Mutations in a minibinder against Synechocystis ssr2439

The target was the uncharacterized protein ssr2439 from Synechocystis sp.

Target sequence: MQAQTFSHLHSQSSQRTTEVTLYLTIPESYRQEPIVTQLVSRYQLQVNILAATLGTNGGQGQFKLTLIGHAQAINNALAYLEQLQVTIVLDQESDGW

Starting binder sequence: MLKRYRWRAKFRDKKTGKIIREVSPYAFETPVEAFQNAVDYIEEKEGKGLEVLTLVLFQVKQQ

Co-folded model of the target and the binder:
């Protein structure tokens, strides 16, 4: 099977490779949770970490991630993130928009 | 349920090179719903000669 490359699959209809960018706030209680690793290994996504900020006091992490993969895989990953109550943070519209 | 998630996307018109910016017309209760709406929108626009450049999901304040 041809690799799940972005350029190969974007010519497919509803199952094409898609990418979506999110900002996440990961609570301190999940600091030991390998969330990015789970996105890659369990949901078979490519994940680009565009920015990461660790809170010095609160322990929360803020991450800007791009998820790359099939739409269904991204759907499953979004449900996983919601189950963990990881917050998708308000993105600034003027920030490179 | 609260509708807290929207999407925004940037497209390039393949014919003119123009950059077109869109935001979902309303908010959704879950990130999954927002993403599905965005995918449907993108597929429709790609059938009309647009190329998606970015897709962003974000949370809005409660309305």
């Amino acid at each position: 099977m041809q690799a799940q490359t972005f350029s190969h699959l974007h010519s497919q209809s509803s199952q094409r490779t898609t990418e979506v960018t999110l900002y996440l706030t990961i609570p301190e209680s999940y600091r030991q949770e390998p969330i990015v690793t789970q996105l890659v290994s369990r949901y078979q996504l490519q994940v680009n970490i565009l920015a990461a900020t660790l809170g010095t006091n609160g322990g929360q992490g803020q991450f800007k991630l791009t998820l790359i993969g099939h739409a269904q895989a991204i759907n499953n990953a979004l449900a996983y993130l919601e189950q963990l109550q990881v917050t998708i943070v308000l993105d600034q519209e003027s920030d490179g928009w | 349920m609260l509708k807290r998630y929207r999407w925004r996307a940037k497209f390039r018109d393949k014919k003119t090179g123009k950059i077109i910016r869109e935001v979902s017309p309303y908010a959704f209760e879950t990130p999954v719903e927002a993403f599905q709406n965005a995918v449907d929108y993108i597929e429709e626009k790609e059938g009309k000669g647009l190329e998606v450049l970015t897709l962003v999901l974000f949370q809005v304040k409660q309305q």

All structures and effects described here were predicted by computation and judged at the binding interface, rather than measured.

1. The mutation V39→I, in the binder's helix, left predicted affinity about the same. Valine had only grazed target A71, whereas the larger isoleucine lay against target R16, T18 and A71. The added packing brought no net benefit, so the starting design remained the reference, the best design so far.

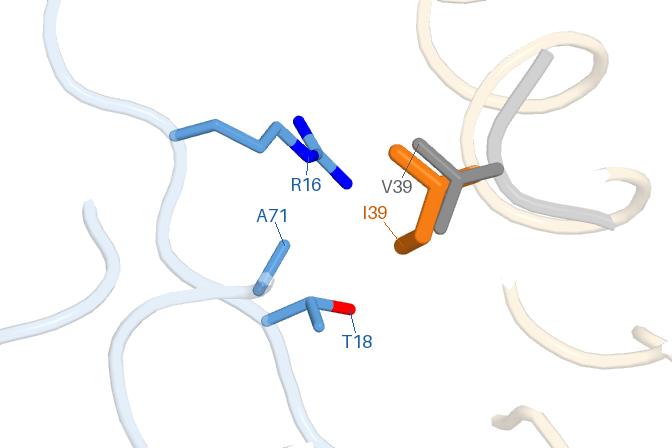
V39→I is shown near target R16, T18 and A71, with the old side chain gray, the new one orange and target residues blue. Each close-up shows one of several predicted models, with close polar atoms joined by dashes; only those that persist from model to model count as bonds in the text.

2. R8→F, in the binder's first strand, was expected neither to help nor to hurt. Phenylalanine kept arginine's contact with target W97 but could not form its salt bridge to target D91, which suggested that this charge pair was dispensable. The reference was retained.

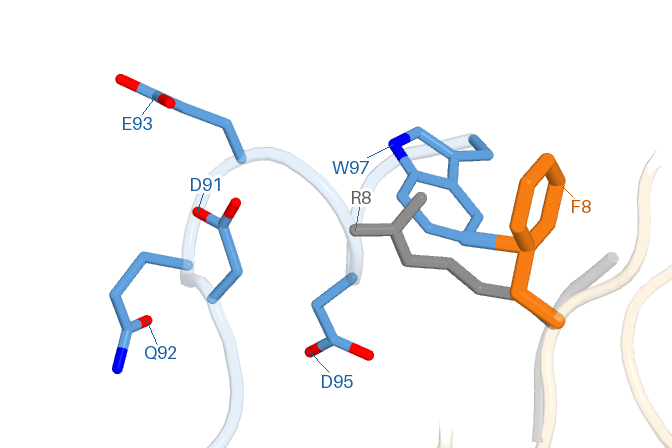
R8→F is shown with target D91, Q92, E93, D95 and W97.

3. With E46→W in the helix, predicted affinity hardly moved. A salt bridge to target R16 gave way to packing against the same residue. Arginine can partner either a carboxylate or an aromatic ring, so one interaction may have compensated for the other. Glutamate stayed.

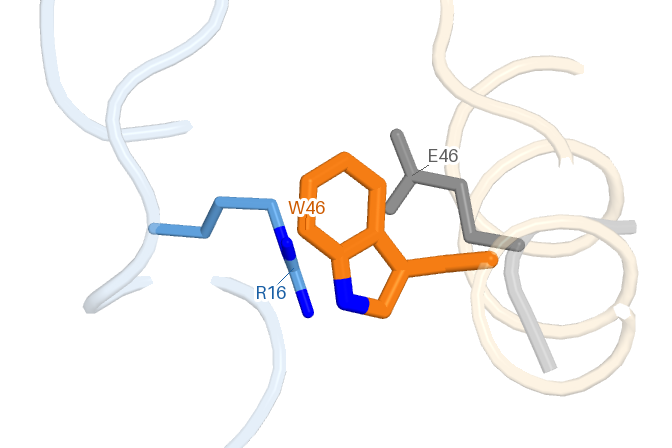
E46→W is shown beside target R16.

4. Predicted affinity was higher for V56→E, in the third strand, and this mutant became the reference. Valine had touched target T21 and D91; glutamate kept only T21, and the salt bridge from binder R8 to target D91 disappeared. These losses did not explain the improvement.

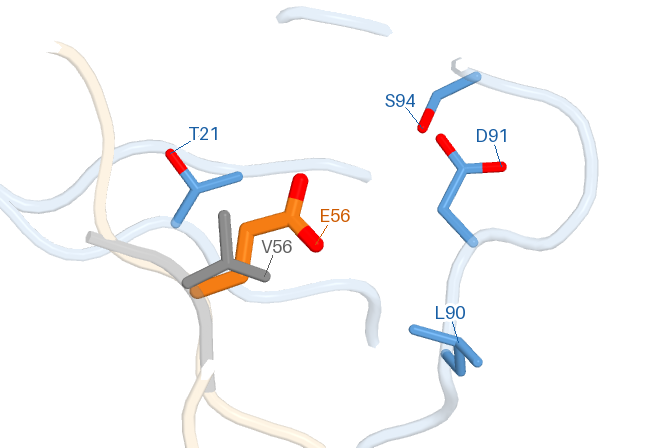
V56→E is shown with target T21, L90, D91 and S94.

5. F35→L, in the helix, was expected to hurt and was discarded. Phenylalanine had spanned T18 and V20 on a target strand and A71, I74, N75 and L78 on a target helix. Leucine no longer reached T18 or A71. It probably filled this largely nonpolar site less completely, and new hydrogen bonds from binder Q36 and D40 to target H10 did not make up the difference.

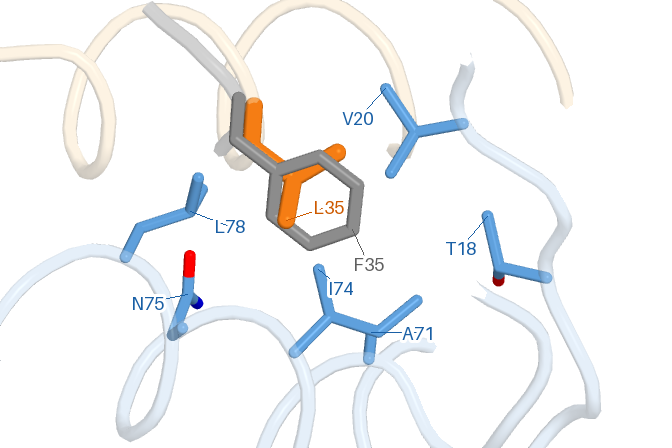
F35→L is shown among target T18, V20, A71, I74, N75 and L78.

6. The mutant Q36→E/V39→I/V52→K/Q59→M had slightly higher predicted affinity and became the reference. In the helix, E36 formed hydrogen bonds to target S7 and N75, and I39 rested against target L9, R16 and T18. In the third strand, K52 gained a hydrogen bond to target T18 and a salt bridge to target E19, where valine had made no lasting contact. Binder M59 still touched target T87 but lost glutamine's hydrogen bonds to the backbone of target I88. No single mutation could be credited.

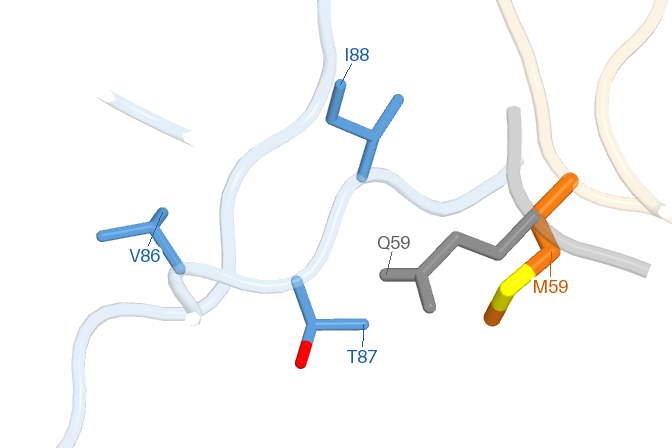
Q59→M is shown with target V86, T87 and I88.

7. A9→I/V32→S/E36→Q/M59→E made little difference to predicted affinity and was not kept. In the helix, S32 traded packing against target L78 and A79 for a hydrogen bond to the backbone of N75, while Q36 bonded to target S13 in place of S7. Binder E59 restored backbone pairing with target I88, and position 9, in the first strand, still only brushed target W97. Gains and losses may have cancelled.

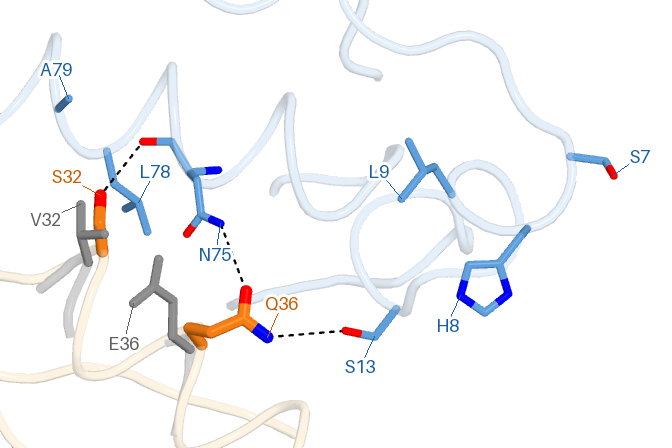
E36→Q and V32→S are shown with target S7, L9, S13, N75, L78 and A79.

8. E56→T lowered predicted affinity, so glutamate stayed in the third strand. Threonine kept the contact with target T21 and added Y23, but binder R8 and K10 lost their packing against target W97, as did binder F58 against target L90. Since both valine and threonine fared worse than glutamate, this position seemed to prefer a longer, charged side chain to a short, β-branched one.

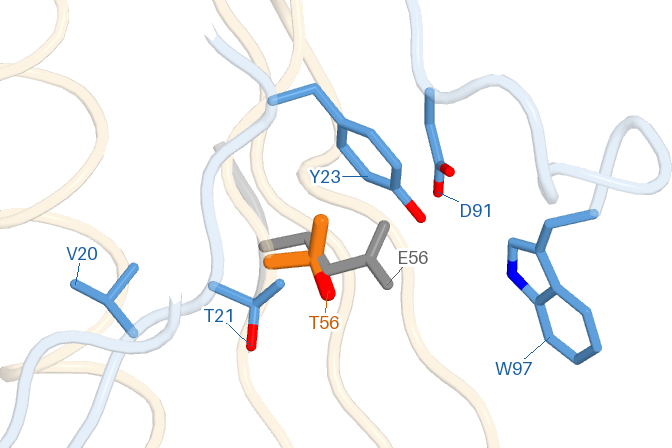
E56→T is shown with target V20, T21, Y23, D91 and W97.

9. The charge reversal E33→K, in the helix, was expected to have little effect. Neither side chain made lasting contact with the target, which probably explained the indifference to charge. The reference stood.

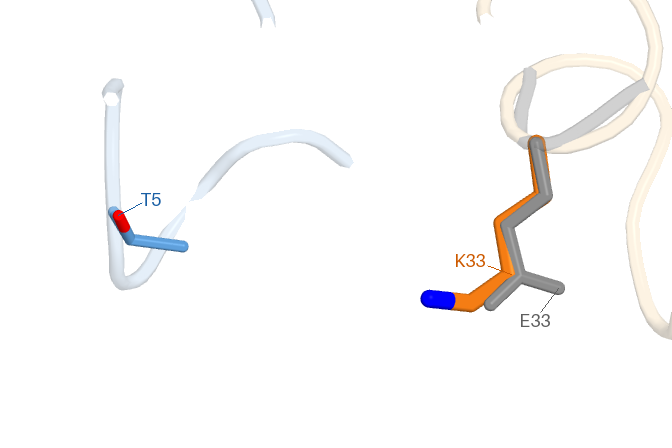
E33→K is shown with target T5.

10. E36→Q on its own gave a predicted affinity close to that of the reference and was not adopted. The amide preserved the hydrogen bond to target N75 and the contact with L9, losing the bond to S7. A negative charge thus appeared unnecessary at this helix position.

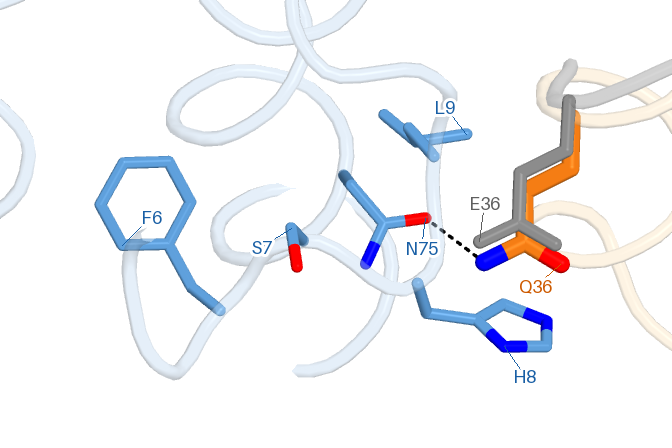
E36→Q is shown with target F6, S7, H8, L9 and N75.

11. For P31→L, at the start of the helix, predicted affinity was essentially unchanged. Leucine kept proline's contacts with target E82 and I88 and also reached L78. Its backbone, which has the amide hydrogen that proline lacks, formed a hydrogen bond to target E82. These additions yielded no clear advantage, and proline was retained.

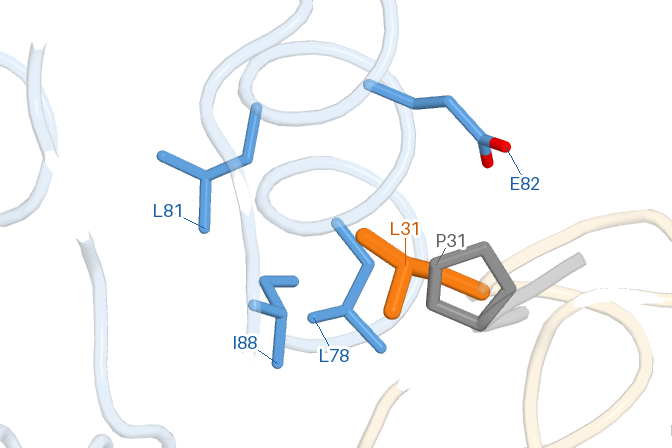
P31→L is shown with target L78, L81, E82 and I88.

12. I39→Y, in the helix, was expected to be neutral. Tyrosine kept target T18, exchanged L9 and R16 for A71, and formed a hydrogen bond to target S14, while binder E43 and K52 lost theirs to target S13 and T18. With valine, isoleucine and tyrosine faring alike, the position seemed tolerant of size. Isoleucine remained.

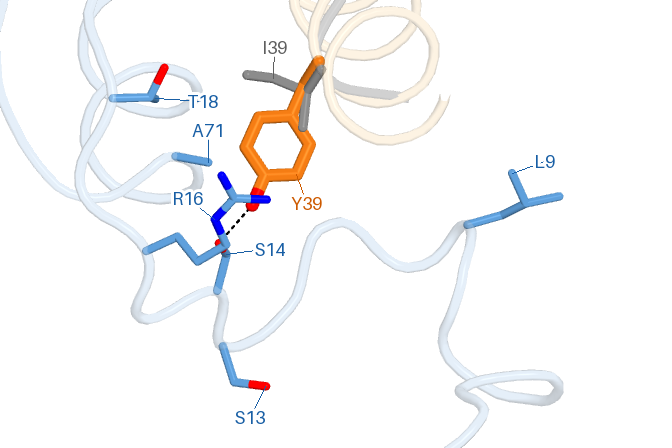
I39→Y is shown among target L9, S13, S14, R16, T18 and A71.

13. Predicted affinity was lower for F35→W/I42→E/E46→D/L53→K, and the mutant was dropped. In the helix, W35 kept all of phenylalanine's partners, adding target E19 and a hydrogen bond to the backbone of target A71. Binder E42 gained a hydrogen bond to target T18, D46 preserved the salt bridge to target R16, and third-strand K53, like leucine, scarcely met target E19. Elsewhere, binder E43 lost target S13 and binder L57 lost target L22. Both losses had been tolerated in mutant 10, so the contacts offered no clear cause, and no single mutation could be blamed.

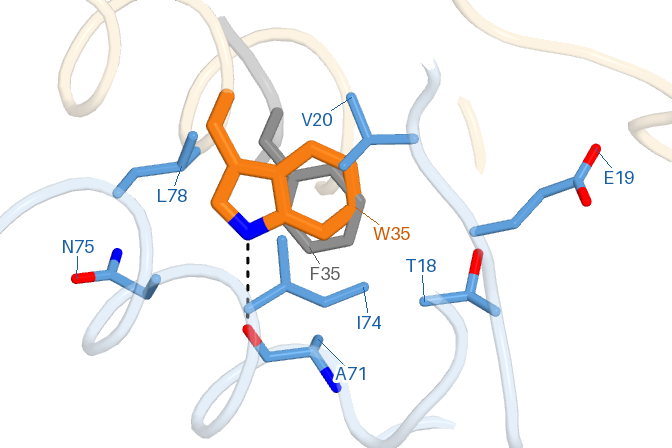
F35→W is shown among target T18, E19, V20, A71, I74, N75 and L78.

14. T30→S/K52→F/L55→A/F58→R was expected to hurt greatly and was rejected. In the third strand, F52 gave up lysine's polar bonds to target T18 and E19, and A55 kept its backbone pairing with target T21 but no longer reached V20. Binder R58 left target L90 for Y23, S94 and W97, forming a salt bridge to target D91 but approaching the positive charge of target K64. The binder's loop residue S30 largely lost touch with target E82, and the whole binder shifted. Lost packing, lost polar bonds and repulsion could each have contributed.

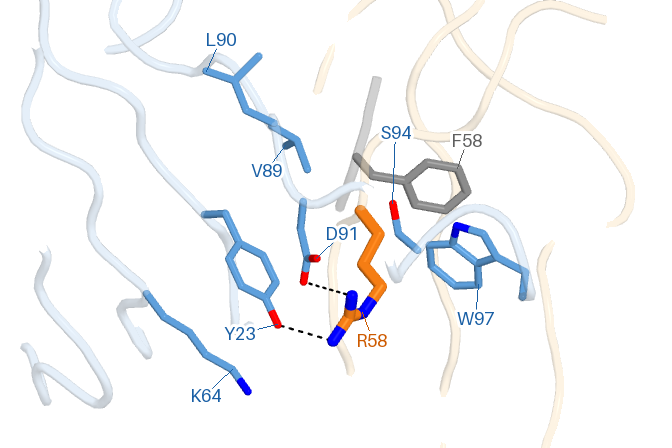
F58→R is shown with target Y23, K64, L90, D91, S94 and W97.

15. V32→T, in the helix, was expected to help slightly and was carried forward. Threonine kept valine's contacts with target L78 and A79 and added N75, against which binder E36 now also rested. Being similar to valine in shape but bearing a hydroxyl, it may have suited this partly polar surface while preserving the packing that serine had lacked in mutant 7.

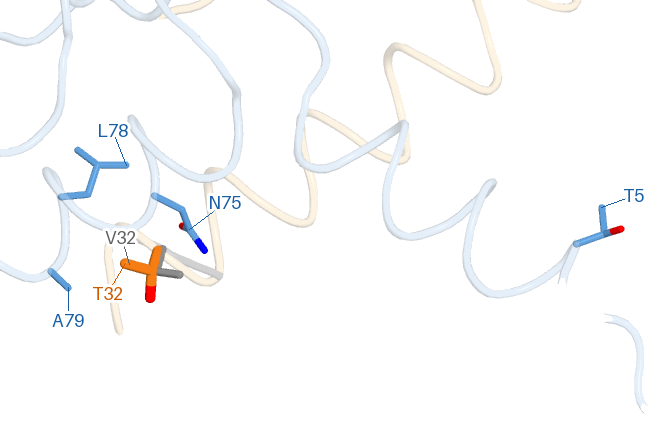
V32→T is shown with target T5, N75, L78 and A79.

The best design, mutant 15, carried V32→T/Q36→E/V39→I/V52→K/V56→E/Q59→M. Its predicted affinity was far higher than that of the starting design, with moderate confidence in the modelled interface.

Final binder sequence: MLKRYRWRAKFRDKKTGKIIREVSPYAFETPTEAFENAIDYIEEKEGKGLEKLTLELFMVKQQ

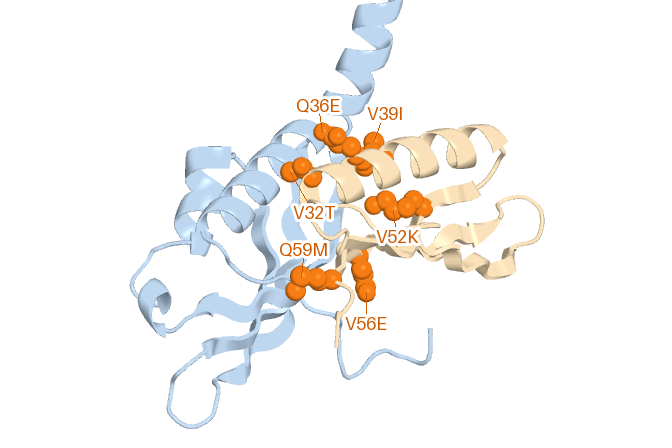
The final complex is shown with the target pale blue, the binder pale orange and the side chains that differ from the start as orange spheres.

The predictions favored a binder whose third strand paired with the target's backbone at T21, through binder L55 and L57, whose nonpolar side chains together covered target V20, L22 and L78. In the binder's helix, they favored phenylalanine at 35, bridging the target's strand and helix, and slightly favored threonine at 32. Glutamate was preferred at binder position 56, while either glutamate or glutamine at 36 supplied a hydrogen bond to target N75. Around this core, binder K52 paired with target E19, binder E43 and E46 with target R16, and binder F58 lay against target L90, although their separate benefits were not established. Extra bulk at binder positions 31, 39 and 46 brought no predicted gain by itself. The changes to avoid were leucine at 35, short β-branched residues at 56, and the joint replacement of T30, K52, L55 and F58 that stripped away their contacts.